A nanobody against a SiaC family protein, edit by edit

The target is a SiaC family regulatory phosphoprotein domain-containing protein from Lishizhenia sp., and the sequence used here may be just one domain of it.

Target sequence: MEPISIEGSPKTPTVKFDASEGIIEIKGRSIPENSIEFYKPLVDWLDEYQKDPLPLTKVNIQLEYFNTLLIKSVVILPL

Starting nanobody (VHH) sequence: QVQLQESGGGLVQAGSSLRLACAATGSIFSKLDLGWYRQAPGKQRGMVAIIASDGGTDYADSVKGRFTISRDNAKNTVYLQMNSLKPEDTATYYCHAILIDIEGLNLVIELYWGQGTQVTVSS

This is the structural model for those sequences.
């Protein structure tokens, strides 16, 4: 799978998704103007990853301003 | 860190029983949420049974009444007792563990999969 690497901004988090190392990181602020557009590719990536995950996957989430329910539903629940 | 090792798979006749075991190495077994998943060729991996750290359980509809998940925290082991096996139960069975650690705004989740053990049920 191709990794995802998104540099953070004042309104969007830094994102690192790496299937070869089993790393899923979302850090910073999550107040994007369009939450669906921002998170859709991340959800699609996670849905594909879960079909053949590594023996260990580490998820690191550190967000100052985020909708906790959205992050739990979008990132944590599919895994 | 946690390592998971499955055992107990094999080839059996329909109507037979098997007991799968998954031994976990590491210091925190009692904090783990644990489960068994299975995958037949050409299908997605699906939940079979889960057991939370507090002992709560849930089962896939297709196995209710036939399979029982249990955990033995003293042996760091989760079990799947499989009774009245059917050919449609044929799959690779995977042990799964989840560790969640929350410190303030920092959420760390570790998701573990075993290598799988084959169960084949012949008619």
């Amino acid at each position: 799978m191709e990794p995802i690497s998104i540099e953070g901004s004042p309104k969007t988090p830094t994102v690192k998704f790496d299937a070869s190392e089993g790393i899923i990181e979302i850090k910073g602020r999550s107040i994007p103007e369009n939450s669906i557009e921002f998170y859709k590719p991340l959800v699609d990536w996670l849905d594909e990853y879960q079909k053949d995950p590594l023996p260990l996957t580490k998820v690191n989430i550190q967000l100052e301003y985020f909708n906790t329910l959205l992050i739990k539903s979008v990132v944590i629940l599919p895994l | 860190q946690v390592q998971l090792q499955e055992s107990g798979g094999g080839l059996v006749q329909a109507g037979s029983s098997l007991r799968l075991a998954c031994a976990a190495t590491g210091s925190i077994f009692s904090k783990l949420d644990l489960g068994w998943y299975r995958q037949a060729p050409g299908k997605q991996r699906g939940m079979v049974a889960i057991i939370a750290s507090d002992g709560g359980t849930d089962y896939a509809d297709s196995v209710k009444g036939r399979f029982t998940i249990s955990r033995d925290n003293a042996k760091n082991t989760v079990y799947l007792q499989m009774n009245s096996l059917k050919p449609e139960d044929t799959a690779t069975y995977y042990c799964h563990a989840i560790l969640i650690d929350i410190e303030g705004l920092n959420l760390v989740i570790e998701l573990y999969w075993g290598q799988g053990t084959q169960v084949t049920v012949s008619s």

The site centers on the target's strand from L56 to L63, with flanking loop residues, including P53, P55, F66 and L79, and nearby helical ones such as Q50 and V75. Numbering runs sequentially along each chain, rather than by an antibody scheme. Every structure and outcome here comes from computation, and none has been measured.

In the starting model, the binder's CDR3 lies alongside that strand. Binder L107, I109 and L111 form backbone hydrogen bonds with target I61, V59 and T57, respectively, and framework W113 continues the pattern with target P55. Each candidate is made from the running best and compared with it.

Taken on its own, L111I appears to favor predicted binding. This CDR3 position keeps its backbone hydrogen bond to target T57. Leucine rests against the target's T57 and L79, whereas isoleucine, which branches closer to the backbone, rests against L79 alone. No new contact accounts for the gain. The edit is carried forward into the running best.

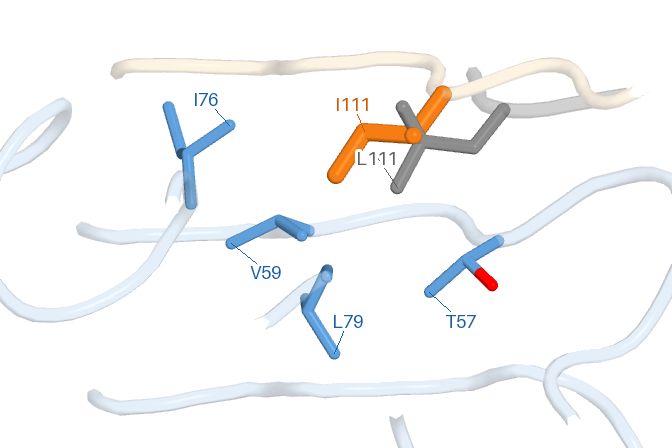
L111I is shown with target T57, V59, I76 and L79, with the old side chain in gray, the new one in orange and the target's residues in blue. These views use one predicted model apiece and draw its polar contacts as dashes; the text goes by what most predictions agree on, which may be fewer bonds.

The binder with L105N and V108N is predicted to outbind the running best. Both original CDR3 side chains only graze the target. N105 now lies against target L63 and hydrogen-bonds to its backbone, extending the main-chain pairing, while N108 hydrogen-bonds to target N60. Binder N106 and the backbone of L107 also gain bonds to N60, although binder I109 loses touch with target I76. Replacing underused hydrophobic groups with amides that find polar partners plausibly helps, but neither edit can be credited separately. Both join the running best.

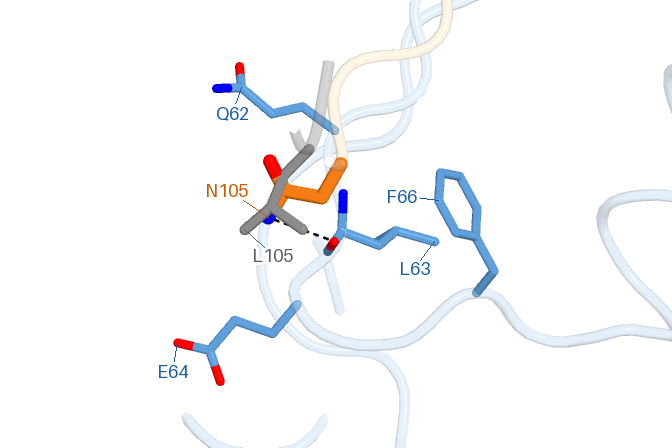
L105N is shown with target Q62, L63, E64 and F66.

For I111Q, predicted affinity is compromised. Glutamine preserves the backbone bond to target T57 and adds a hydrogen bond to target Q50, but gives up the packing against target L79. The new bond apparently does not make up for that loss, so I111 stays.

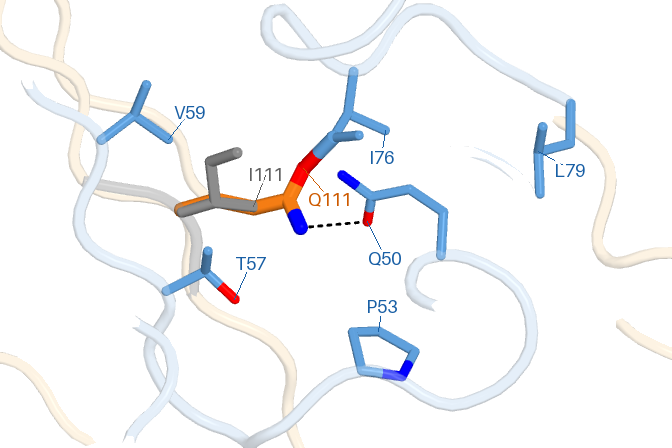
I111Q is shown with target Q50, T57, V59 and L79.

Given N108D, the candidate is expected to roughly equal the running best in binding the target. Aspartate hydrogen-bonds to target N60 as asparagine does, while binder N106 slips away from target Q62. Either side chain can accept a bond from an amide, which may be why the added charge matters little. N108 is retained.

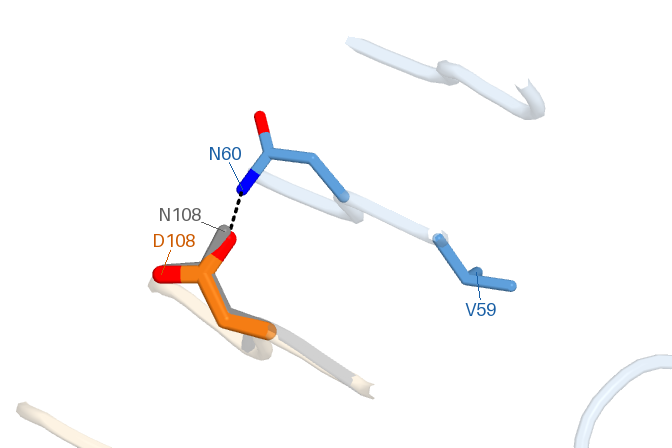
N108D is shown with target V59 and N60.

Modelling L107V with I111S suggests essentially unchanged binding. V107 keeps the backbone bonds to target N60 and I61 and still reaches target F66, though it no longer packs against I61. S111 maintains both the bond to target T57 and the contact with L79, and binder H96 picks up target P78. In this combination, at least, position 111 does not need a large hydrophobic group. Neither edit is kept.

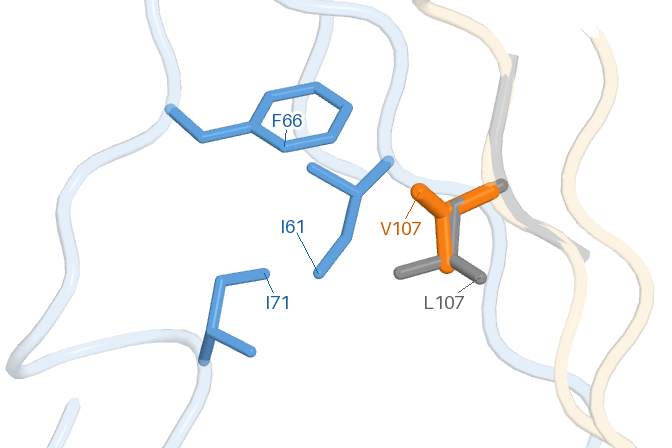
L107V is shown with target I61, F66 and I71.

Taken alone, E110L appears to be binding-neutral in the prediction. In the running best, the glutamate only skims the target's L56, T57 and K58, whereas leucine settles against L56 and K58. The extra packing brings no evident benefit, suggesting that this side chain contributes little. E110 remains.

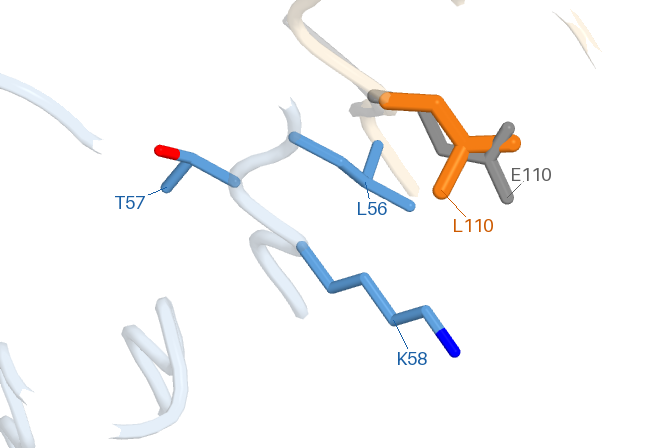
E110L is shown with target L56, T57 and K58.

The binder with L107I is predicted to about match the running best. Isoleucine holds the backbone bonds to target N60 and I61 and, like valine, packs against F66 but not I61. A branched hydrocarbon suits that aromatic neighbor, and its exact shape seems unimportant. The running best keeps L107.

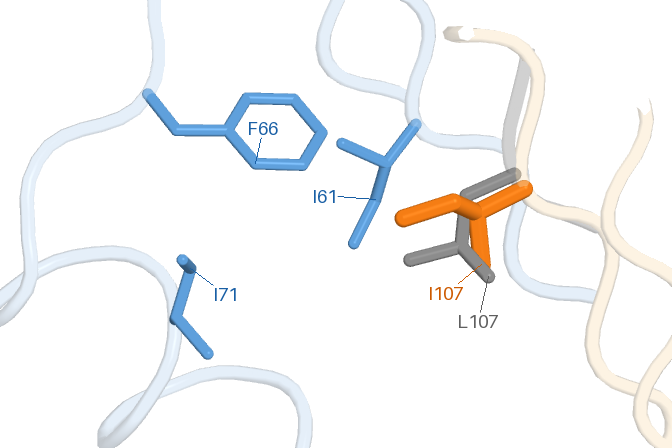
L107I is shown with target I61, F66 and I71.

With Y112F, predicted affinity is essentially unaltered. At this position near the end of CDR3, either ring rests on target L56. The tyrosine hydroxyl has no hydrogen-bond partner on the target, which probably explains why it is dispensable. The edit is not adopted.

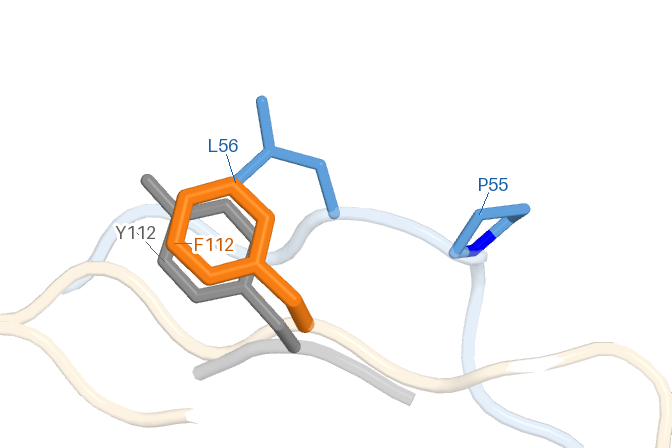
Y112F is shown with target P55 and L56.

Given I109T and E110S, the candidate is expected to bind about as well as the running best. T109 preserves the backbone bond to target V59, but its side chain contacts target I76 instead of V59. Threonine retains a branch and a methyl group, perhaps enough for these nonpolar surroundings. S110 stays as peripheral as the glutamate, and binder I100 gains a contact with target K72. Both edits are set aside.

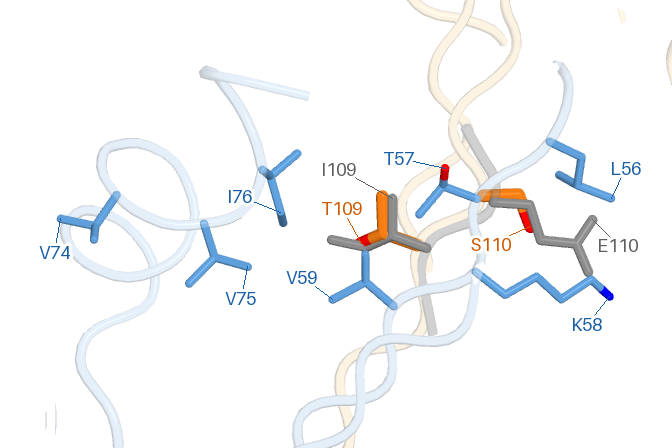
I109T and E110S are shown with target L56, K58, V59 and I76.

Modelling N106D suggests little change in binding. Aspartate keeps this CDR3 position's hydrogen bond to target N60 but loses its packing against target Q62. Meanwhile, binder I109 and E110 gain contacts with target I76 and L56, respectively. As at position 108, an acid seems able to stand in for the amide. N106 stays.

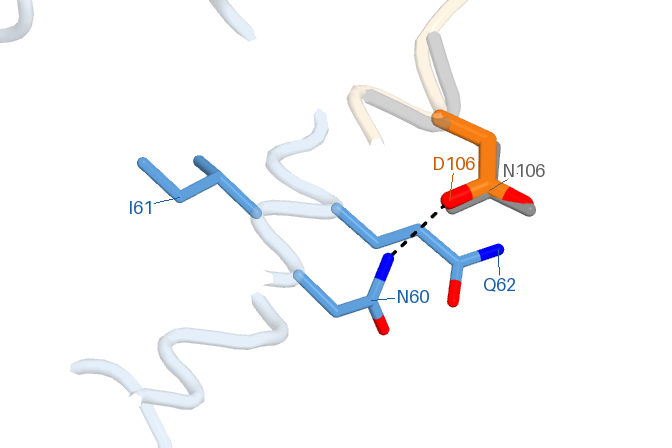
N106D is shown with target N60, I61 and Q62.

On its own, Y112L appears neutral for predicted binding. Leucine takes over the ring's contact with target L56, which binder E110 now also touches. Aromaticity therefore seems unnecessary for covering this leucine. The running best is unchanged.

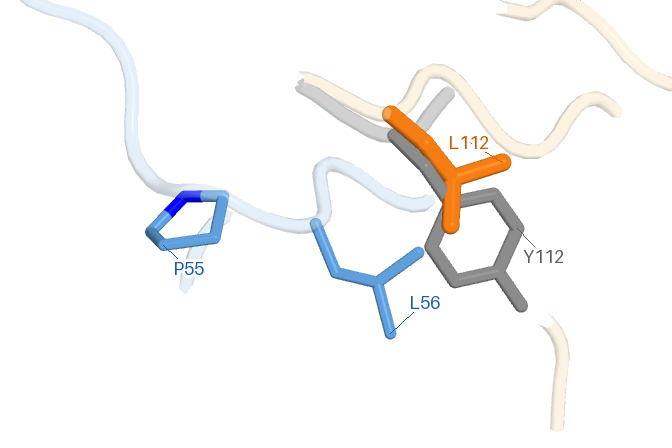
Y112L is shown with target P55 and L56.

The binder with Y112R is predicted to be on a par with the running best. Arginine also lies against target L56, presumably using the hydrocarbon portion of its long side chain. The position thus seems to accept even a positive charge while that contact persists. Y112 is retained.

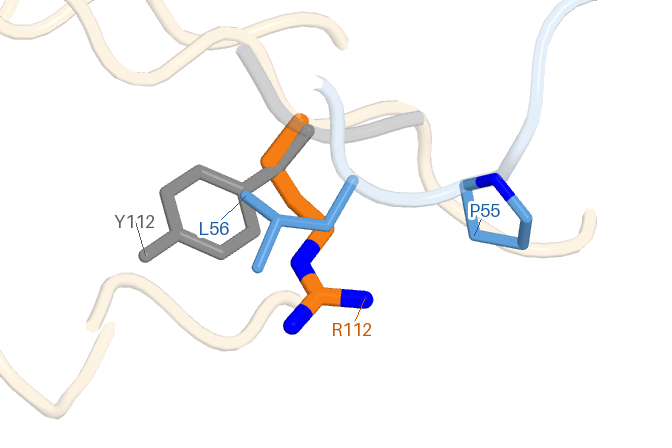
Y112R is shown with target P55 and L56.

With N105W and I111M, predicted affinity is severely compromised. Tryptophan loses the hydrogen bonds and packing that N105 makes with target L63, and only brushes the stretch from I61 to E64. Binder N106 also lets go of target Q62. M111 keeps its backbone bond to target T57, but packs against T57 and P78 in place of L79. Both ends of the paired segment are disturbed, so either edit could be responsible, and neither is kept.

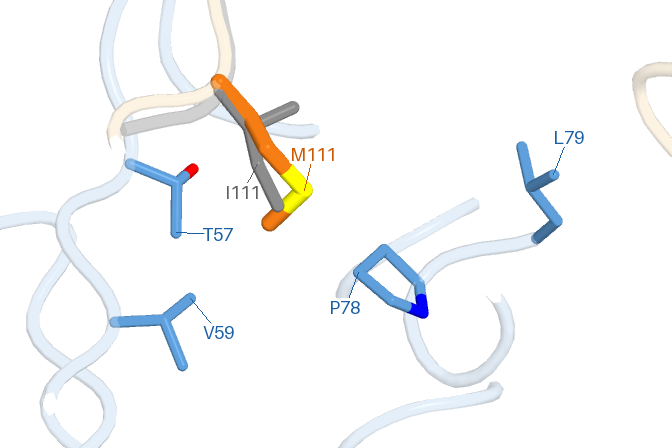
I111M is shown with target T57, V59, P78 and L79.

Given L107Q and I109D, the candidate is expected to fall short of the running best in binding the target. The backbone bonds survive at both positions, but Q107 no longer packs against target I61 and F66, and D109 loses its packing against V59. New contacts elsewhere do not rescue it: binder Q39 hydrogen-bonds to the backbone of target K51, binder R45 meets target P53, and binder E110 meets target L56. Strongly polar groups probably suit this hydrophobic surface poorly, though the two edits' shares are unknown. Both are dropped.

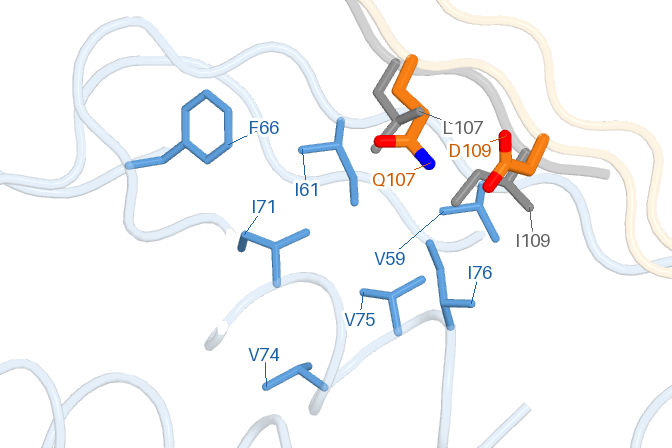
L107Q and I109D are shown with target V59, I61, F66 and I76.

Modelling I109V suggests binding stays about the same. Valine keeps the backbone bond to target V59 and, like threonine, moves its side-chain contact from V59 to I76. One nonpolar neighbor seems able to substitute for the other. I109 remains.

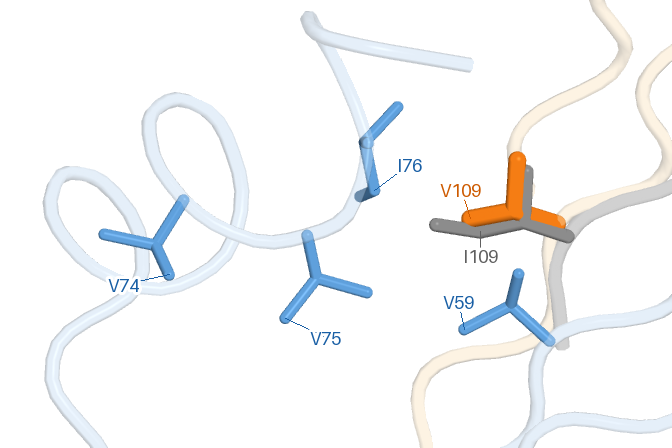
I109V is shown with target V59, V74, V75 and I76.

Taken together, I28S and I111N appear to strongly disfavor predicted binding. Position 28, in CDR1, has no lasting contact with the target before or after. N111 retains the backbone bond to target T57 but loses L79, while binder I109 gains a contact with target V75. The lost packing echoes I111Q and makes position 111 the likelier cause, although an indirect effect of I28S cannot be excluded. Neither edit is carried forward.

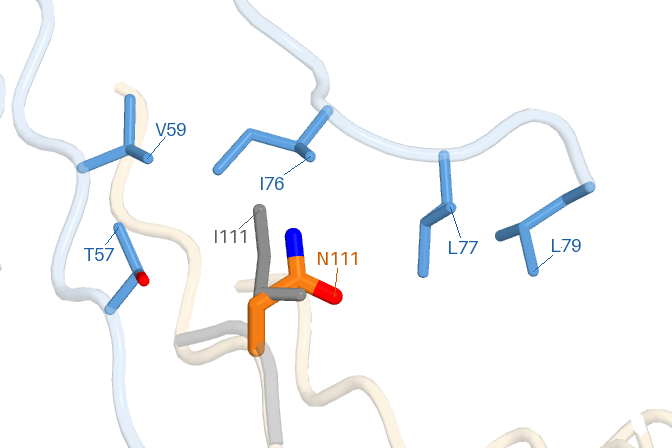
I111N is shown with target T57, V59, I76 and L79.

The binder with I109M and Y112F is predicted to roughly match the running best. Flexible methionine keeps the backbone bond to target V59 and packs against both V59 and I76. F112 again rests on target L56, joined by binder E110. The broader hydrophobic contact yields no evident gain, so the running best stands.

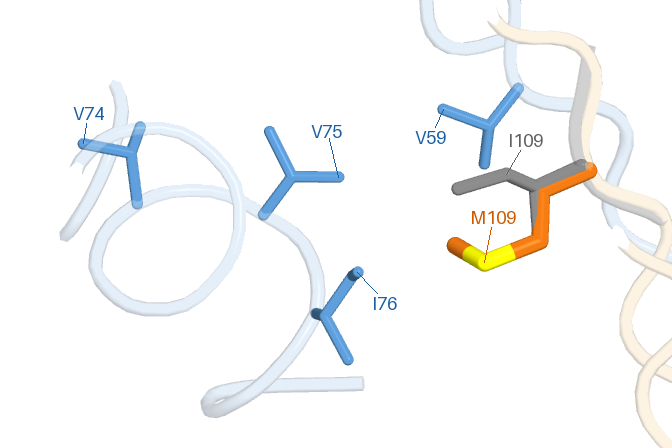
I109M is shown with target V59, V74, V75 and I76.

The best design overall carries L105N, V108N and L111I. It is predicted to bind far better than the starting nanobody, and its interface is modelled with confidence.

Final sequence: QVQLQESGGGLVQAGSSLRLACAATGSIFSKLDLGWYRQAPGKQRGMVAIIASDGGTDYADSVKGRFTISRDNAKNTVYLQMNSLKPEDTATYYCHAILIDIEGNNLNIEIYWGQGTQVTVSS

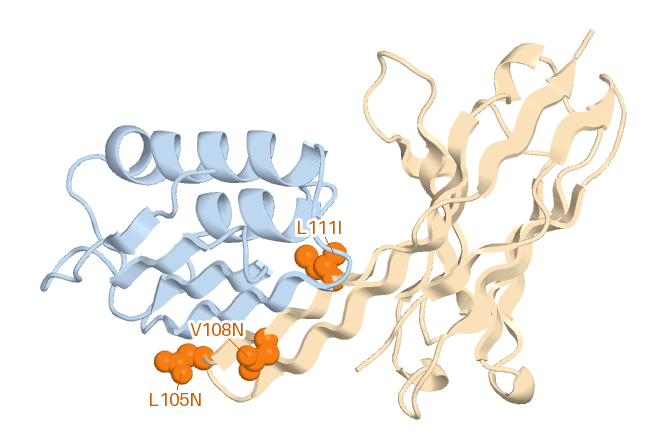
The final complex is shown with the target in pale blue, the binder in pale orange and the side chains that differ from the start as orange spheres.

For this target, the predictions favor a CDR3 that pairs with the target's strand, with binder positions 105, 107, 109 and 111 bonding to the backbones of target L63, I61, V59 and T57. Framework W113 completes the run at target P55 and packs against P53 and L79. Backbone pairing alone seems insufficient, since much of it persists in candidates predicted to bind less well.

At the polar end, the predictions favor asparagine at binder position 105, facing target L63, and asparagine or aspartate at 106 and 108, facing target N60, though aspartate is tested at only one position at a time. Position 107 suits a branched hydrophobic residue against target F66. Position 109 needs some nonpolar surface for target V59 or I76, and isoleucine, valine, methionine and threonine all serve. Position 111 is best served by isoleucine against target L79. Serine is tolerated there alongside L107V, whereas every candidate that loses this contact fares worse.

Binder positions 110 and 112 are permissive, with all the residues tried at 112 still covering target L56. The predictions argue against glutamine at 111, and against the pairs N105W with I111M, L107Q with I109D, and I28S with I111N. More broadly, they discourage giving up the hydrophobic contacts along this strand, even in exchange for a new hydrogen bond.